# Designing a nanobody against TnpV

The target is the TnpV protein from the Pseudomonas aeruginosa group: MQASQKPNAMQLPNDPMLTMDFEAMLLPELEQMPHWAQTYHQMLMELDPARLMQLSASGELQKHLMSHHDQMVDLELELMREWKLKHPAKENQTMQEAAGRNQQAKMHAKEVIREDMEKSIRLYALETSQKA

The starting nanobody, numbered sequentially along its chain: QVKLEESGGGLVQAGGSLRLSCAASGSFFVSATMGWFRQAPGKEREFVADIKFSDGETYYADSVKGRFTIYRDNYKNTVYLQMNSLKPEDTAVYYCNARHQYITRDYWGQGTQVTVSS

Computed backbone of the complex, before any changes:
Amino acid sequence: MQASQKPNAMQLPNDPMLTMDFEAMLLPELEQMPHWAQTYHQMLMELDPARLMQLSASGELQKHLMSHHDQMVDLELELMREWKLKHPAKENQTMQEAAGRNQQAKMHAKEVIREDMEKSIRLYALETSQKA
Amino acid sequence: QVKLEESGGGLVQAGGSLRLSCAASGSFFVSATMGWFRQAPGKEREFVADIKFSDGETYYADSVKGRFTIYRDNYKNTVYLQMNSLKPEDTAVYYCNARHQYITRDYWGQGTQVTVSS
Repeated sequence: MQASQKPNAMQLPNDPMLTMDFEAMLLPELEQMPHWAQTYHQMLMELDPARLMQLSASGELQKHLMSHHDQMVDLELELMREWKLKHPAKENQTMQEAAGRNQQAKMHAKEVIREDMEKSIRLYALETSQKA
Repeated sequence: QVKLEESGGGLVQAGGSLRLSCAASGSFFVSATMGWFRQAPGKEREFVADIKFSDGETYYADSVKGRFTIYRDNYKNTVYLQMNSLKPEDTAVYYCNARHQYITRDYWGQGTQVTVSS
């Protein structure tokens, strides 16, 4: 407890606002969230931390992350289907070859989604900073 | 799932102007090409204009060049079609369209009616 001196900026030992980004990194709920929600949070932290703080302060962060996750799952399935159409299975494909082909489609879809997500966050951050 | 919502249609006299809007909800907007098609009664749906979201590159049907302008707002994931010098033959249902670079299926809005009276 550091309450013996007159308050200034150097004496804020238990201010929850000073630890907001730090607590987002430590939240057990985040580690239990599904893949695209965690990925989106990481990208917001790296590319637009001000927006992340606003969402956290408003209490809308978890809902926002989950909504994005649900949209990314739909996109992932669409991209995997498109990749598989362009890479048809071999006749007499083995179980191992089928699993490998599925994994390649998934890795392609994830790469595309990460690129789109990053570009979207950067564009939003750029346009918001120009208004300020 | 991507949803497209059009607005801005209506009734206007020949020579007038309208601005259509199409807002997209969803996850792939930066890699998307968005635009407009139209369909008059008894005719096939025809291309009007589109814009690539990432760099703003535009394309127009010959019948609308110089009269219509398409532009984007990346912040709102919205595309606009400014329609000037409208003619009765522009009367149609205008549909918003979106395509992702890696997906062959198009996404469509429900359409907005534009009616140009003589």

Every structure and effect here comes from comparing computed predictions, and none is measured.

## The CDR loops and the target's helices

In the binder's CDR3, I103 rests against target E78, L79 and E82. Would I103L tighten or loosen the predicted grip?

Loosen it. The variant cannot be placed reliably, so no contacts explain the loss. Leucine is equally hydrophobic, which suggests that branching matters in this setting. The starting design remains the current lead.

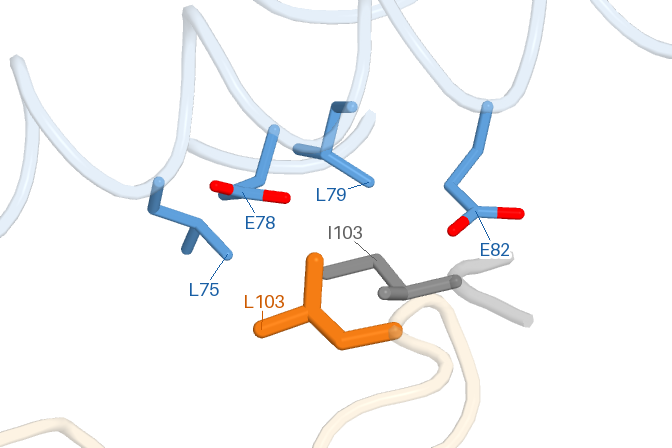
I103L beside target L75, E78, L79 and E82, with the old side chain gray, the new one orange and target residues blue. Dashes in these pictures mark polar contacts in a single prediction; only those that persist from model to model count as bonds in the text.

Binder S27, in CDR1, grazes target Q71, M72 and L75. Does S27K reduce the modelled hold?

No, it stays about the same. The lysine lies against target D74 and L75 and forms a salt bridge with E78. The cost of shedding water from these charges may cancel the benefit. The swap is not kept.

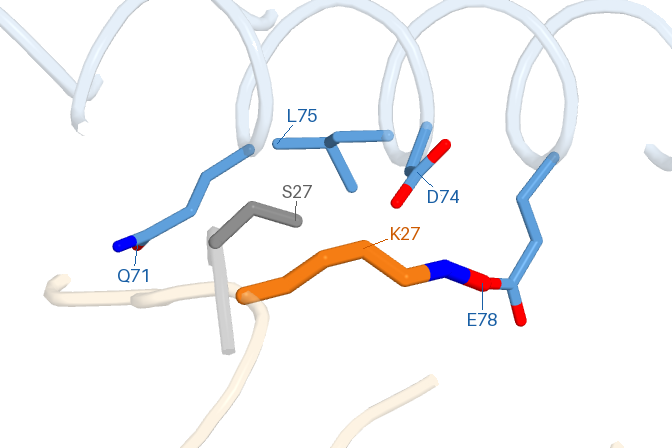
S27K near target Q71, D74, L75 and E78, with the old binder overlaid on the new pose.

Binder F53, in CDR2, has no consistent target contact. Is it true that F53W would impair recognition?

No, predicted recognition improves. The tryptophan brushes target L123, and binder framework residue N74 gains contact with target E127. The larger ring may help settle this edge of the interface. This variant becomes the current lead.

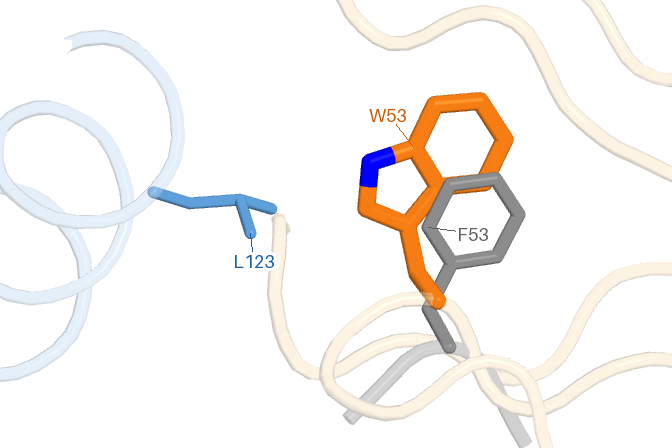
F53W beside target L123.

In the binder's CDR1, F29 meets target L75, and V30 meets target D116, K119 and S120. In CDR3, Q101 has no regular partner, while I103 meets target E78, L79 and E82. Would F29L, V30F, Q101K and I103L together tighten or loosen the grip?

Tighten it, by prediction, and all four carry forward. Binder F30 covers target K119, S120 and L123, with a backbone hydrogen bond to S120. Binder L29 only skims target D116 and S120, while its neighbor F28 picks up target L75 and D116. Binder K101 remains unengaged, L103 keeps target E78 and L79, and binder Y102 loses target H108. Better CDR1 packing may outweigh a leucine that hurt alone, but no swap can be credited separately.

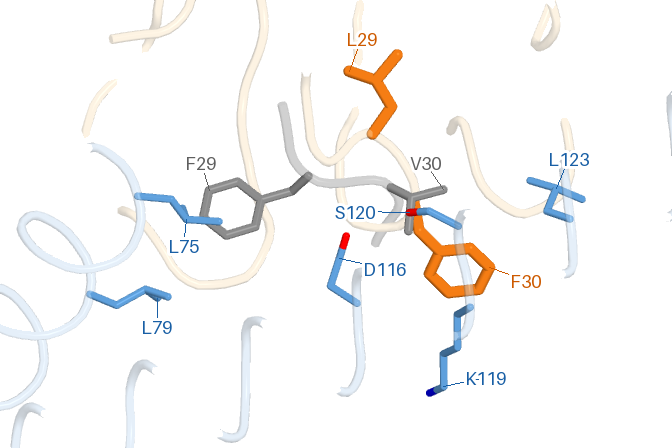
V30F and F29L among target L75, L79, D116, K119, S120 and L123.

## CDR3 beside target E78, L79 and V112

Binder R105 forms a salt bridge with target E78. Does R105K weaken the hold?

No, the predicted hold is about level. Despite keeping the charge, lysine loses the bridge and only grazes target E82. Binder L103 gains contact with that same glutamate, perhaps compensating. The current lead keeps arginine.

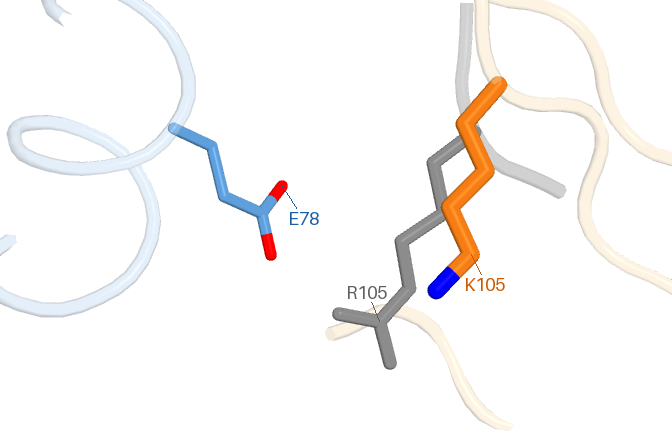
R105K beside target E78.

Binder Y102 lies against target L79 and V112. Is it true that Y102G would impair recognition?

Yes, predicted recognition falls sharply, and no dependable binding arrangement emerges. Glycine removes the ring and adds flexibility, either of which could be costly in this version of the binder. The swap is dropped.

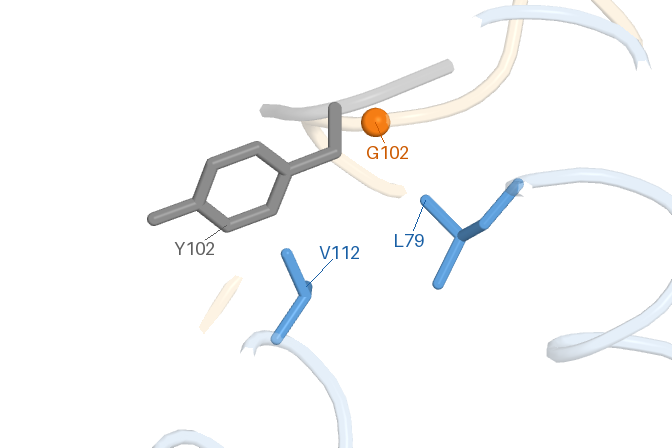
Y102G beside target L79 and V112.

## CDR1 and its neighboring loops around target D116 and S120

Binder G26 skims target Q71, binder F28 meets target L75 and D116, and binder F30 covers target K119, S120 and L123. Would G26A, F28Y and F30N tighten or loosen the grip?

Loosen it greatly, in a prediction too uncertain to supply contacts. Making both phenylalanine sites more polar may spoil their packing, though the three effects cannot be separated here. None is kept.

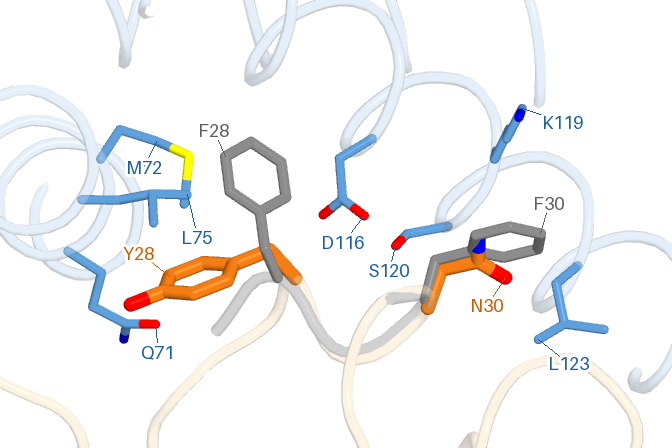
F28Y and F30N among target Q71, M72, L75, D116, K119, S120 and L123.

The next variant combines G26H, F28I, L29G and Y102R. Binder G26 lightly touches target Q71, as binder L29 does target D116 and S120. The F28 ring meets target L75 and D116, and the Y102 ring meets target L79 and V112. Is the hold reduced?

Yes, the computed hold is far weaker, and the binder's position is unresolved. Losing aromatic rings from two loops is a plausible but unproven cause. The current lead stands.

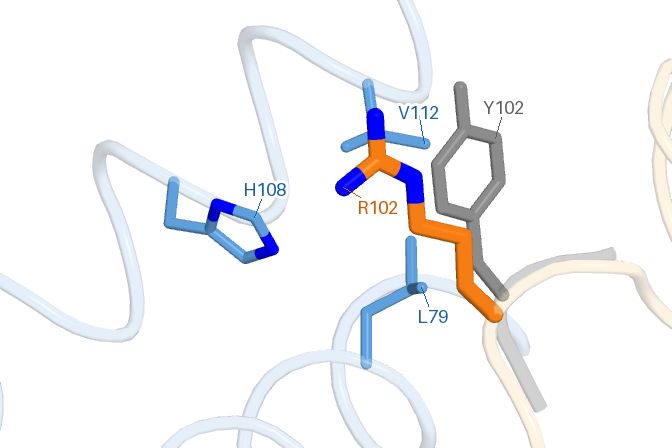
Y102R near target L79, H108 and V112.

Binder F30 covers target K119, S120 and L123 and makes a backbone hydrogen bond to S120. Is it true that F30N alone would impair recognition?

Yes, predicted recognition is severely impaired, with no trustworthy placement. Small, polar asparagine probably cannot replace the ring's nonpolar packing. This swap could by itself account for the earlier loss with G26A and F28Y, although that does not clear those two. F30 stays.

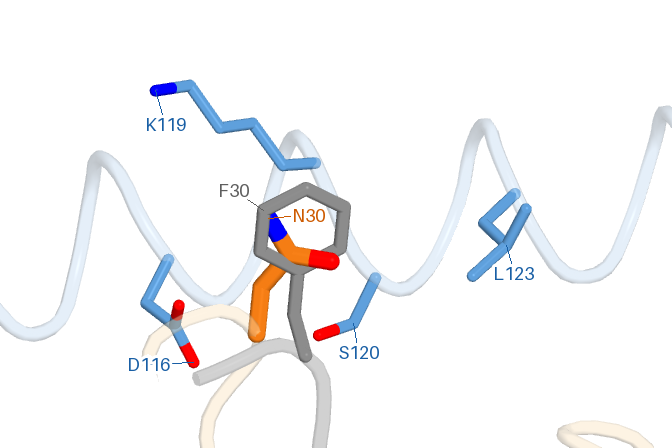
F30N beside target D116, K119, S120 and L123.

Binder F28, L29 and F30 together touch target L75, D116, K119, S120 and L123, while binder R105 pairs with target E78. Would F28I, L29F, F30A and R105G tighten or loosen the modelled grip?

Loosen it markedly. No reliable complex is available to explain why, but shrinking two packing side chains while removing a salt bridge probably gives up too much. The variant is discarded.

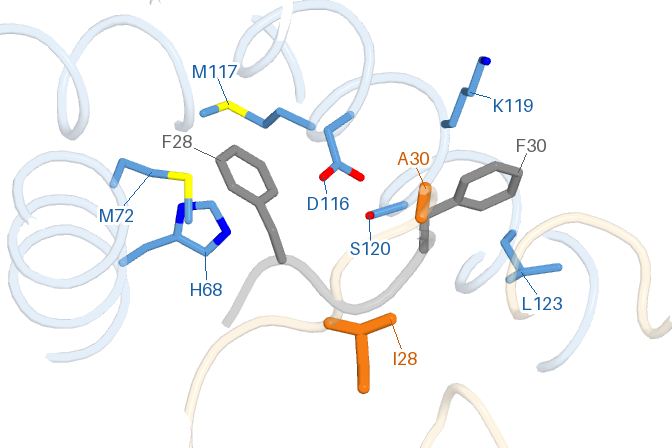
F30A and F28I among target H68, M72, D116, M117, K119, S120 and L123.

Binder F30 covers target K119, S120 and L123, the last also brushed by binder W53. Binder S31 and T104 hydrogen-bond to target D116 and E82, respectively. Do F30T, S31N, W53Y and T104R reduce the hold?

Yes, the predicted hold drops steeply, and the new contacts are uncertain. A small polar residue at binder position 30 recalls F30N, but any of the other swaps could contribute. None carries forward.

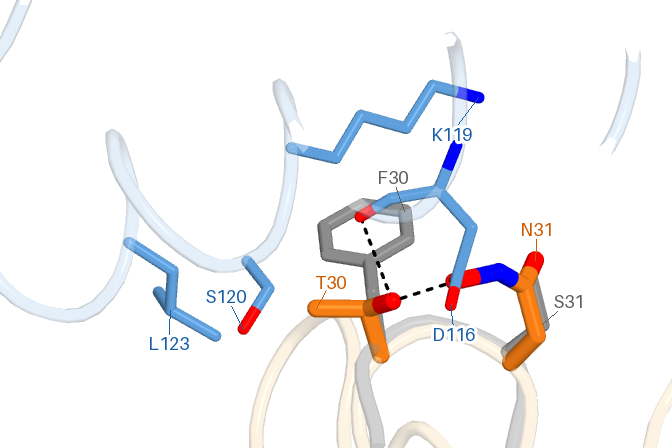
F30T and S31N near target D116, K119, S120 and L123.

Binder F28, L29 and F30 still span target L75, D116, K119, S120 and L123, and binder Y102 meets target L79 and V112. Is it true that F28I, L29F, F30A and Y102S would impair recognition?

Yes, modelled recognition is much poorer. Binder F29 reaches target L75 and binder A30 retains target K119 and S120, but the new I28 and S102 make only glancing contacts. Binder L103 gains target E82, while binder Y107 loses its hydrogen bond to target E78. One new ring apparently cannot repay the loss of three, and the current lead is unchanged.

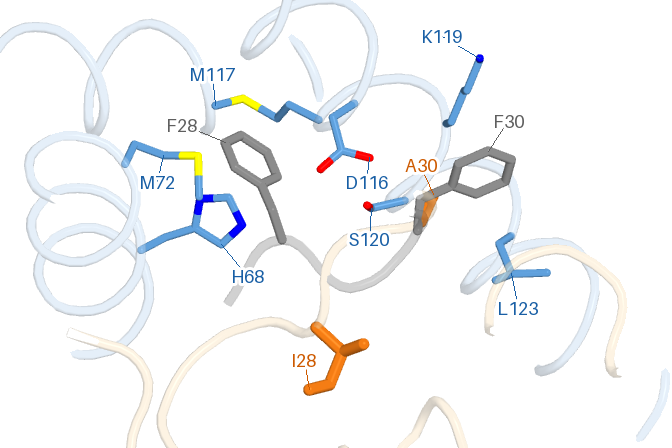
F30A and F28I beside target H68, M72, D116, M117, K119, S120 and L123.

Binder S31 makes backbone and side-chain hydrogen bonds to target D116, binder A32 has no stable partner, and binder Y102 meets target L79 and V112. Would S31N, A32F and Y102G tighten or loosen the predicted grip?

Tighten it greatly, making this variant the current lead. Binder N31 keeps a hydrogen bond to target D116, binder F32 has no lasting target contact, and G102 grazes target L79 and E82. Elsewhere, binder S25 and S27 gain hydrogen bonds to target Q71, and binder F28 leaves target L75 and gains Y40. CDR1 seems to reseat, though no single swap can claim that effect. Y102G was very damaging alone, so its surroundings evidently matter.

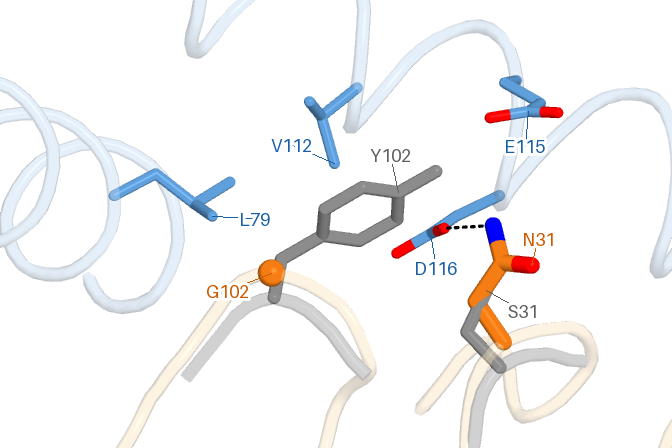
Y102G and S31N near target L79, V112, E115 and D116.

## The patch at target Y40 and H68, and the CDR3 edge

Binder F28 now nestles among target Y40, H68, M72, D116, M117 and S120. Binder L29 and F30 make backbone hydrogen bonds to target S120, and binder L103 meets target E78, L79 and E82. Do F28L, L29S, F30Y and L103F reduce the hold?

Yes, the expected hold is far weaker, with no convincing fit. Changing size and polarity at several contact sites may disrupt both loops, but the cause is not isolated. The swaps are dropped.

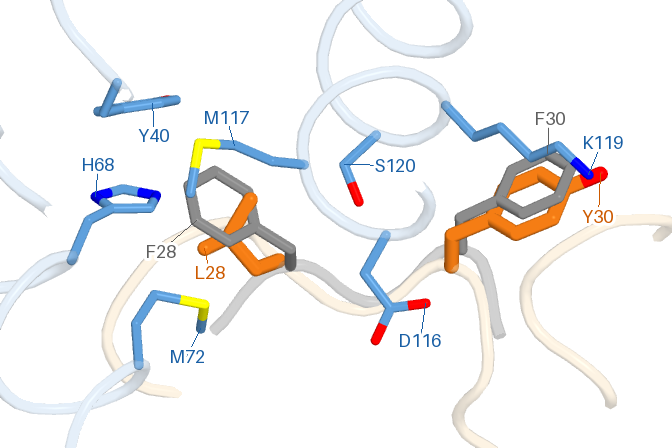
F28L and F30Y among target Y40, H68, M72, D116, M117, K119 and S120.

With binder F28 in that same cluster of target residues, is it true that F28L alone would impair recognition?

Yes, predicted recognition declines, though less than with all four swaps. Leucine keeps the ring's partners except target D116. Binder S27 shifts its hydrogen bonding from target Q71 to H68, binder Q1 gains packing against target D74, and binder Y75 loses target T128. Leucine probably fills the site less completely, and F28 stays.

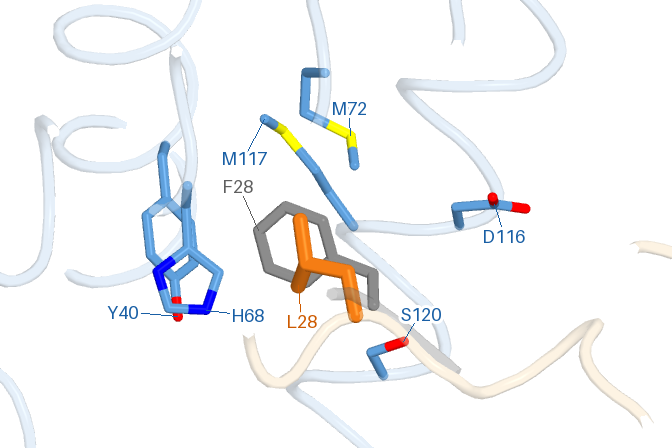
F28L among target Y40, H68, M72, D116, M117 and S120.

Binder G102 only skims target L79 and E82. Would restoring tyrosine with G102Y tighten or loosen the predicted grip?

Neither, likely. The ring meets target V112, and binder N31 adds a hydrogen bond to target E115, without clear benefit. This suggests that the earlier large gain comes from S31N, A32F or both, and that they make the tyrosine dispensable. The current lead keeps glycine.

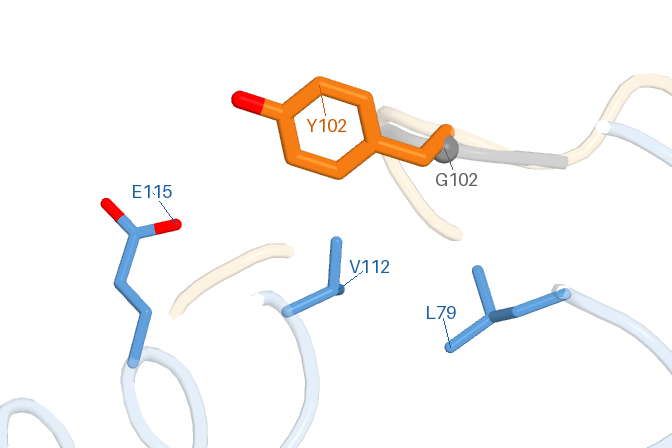
G102Y near target L79, V112 and E115.

Binder G26 grazes target S67, H68, Q71 and M72, and binder G102 grazes target L79 and E82. Binder T104 hydrogen-bonds to that glutamate through both backbone and side chain. Do G26S, G102N and T104L reduce the hold?

Yes, the computed hold is reduced. Binder S26 makes a backbone hydrogen bond to target Q71, and binder N102 meets target V112. Binder L104 keeps its packing and backbone bond to target E82, but lacks threonine's hydroxyl. Binder S27 switches from target Q71 to H68, and binder Y107 loses packing against target E78. The missing hydroxyl bond is one plausible cause among several. The variant is not kept.

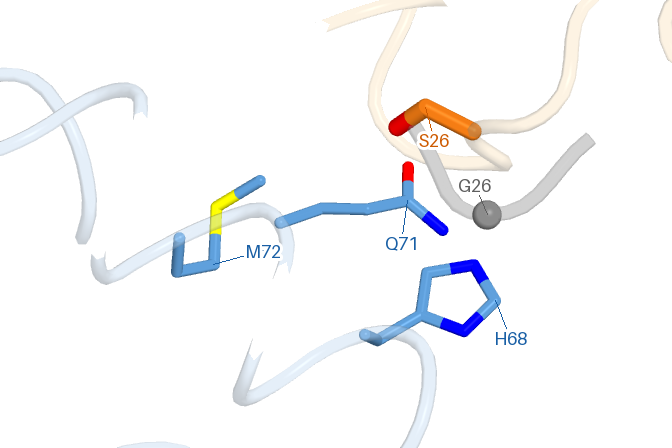
G26S beside target H68, Q71 and M72.

## The whole interface

The best design carries F29L, V30F, S31N, A32F, F53W, Q101K, Y102G and I103L. Its interface is confidently modelled, and it is predicted to bind far better than the start.

Its sequence: QVKLEESGGGLVQAGGSLRLSCAASGSFLFNFTMGWFRQAPGKEREFVADIKWSDGETYYADSVKGRFTIYRDNYKNTVYLQMNSLKPEDTAVYYCNARHKGLTRDYWGQGTQVTVSS

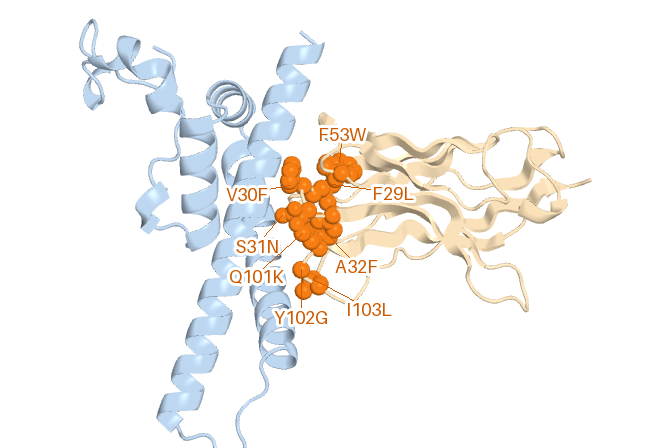
The final complex, with the target pale blue, the binder pale orange and side chains that differ from the start as orange spheres.

The predictions favor phenylalanine at binder positions 28 and 30. The first fits among target Y40, H68, M72 and M117, and the second lies over target K119 and S120. Single swaps support both choices.

Around these rings, the favored design supplies partners for the target's acidic residues. Binder N31 and H100 hydrogen-bond to target D116, and binder T104 offers its hydroxyl to target E82. Binder R105 and Y107 engage target E78, beside the hydrophobic L103 of CDR3. The binder's framework joins in through R72 and N74 at target E127, and through Y75 at target Y124, T128 and K131.

The predictions also favor W53, and N31 together with F32, after which binder position 102 accepts glycine or tyrosine. They disfavor a small polar residue at 30, a smaller aliphatic one at 28, and glycine at 102 without those CDR1 changes. An added contact, even a salt bridge, need not improve predicted binding.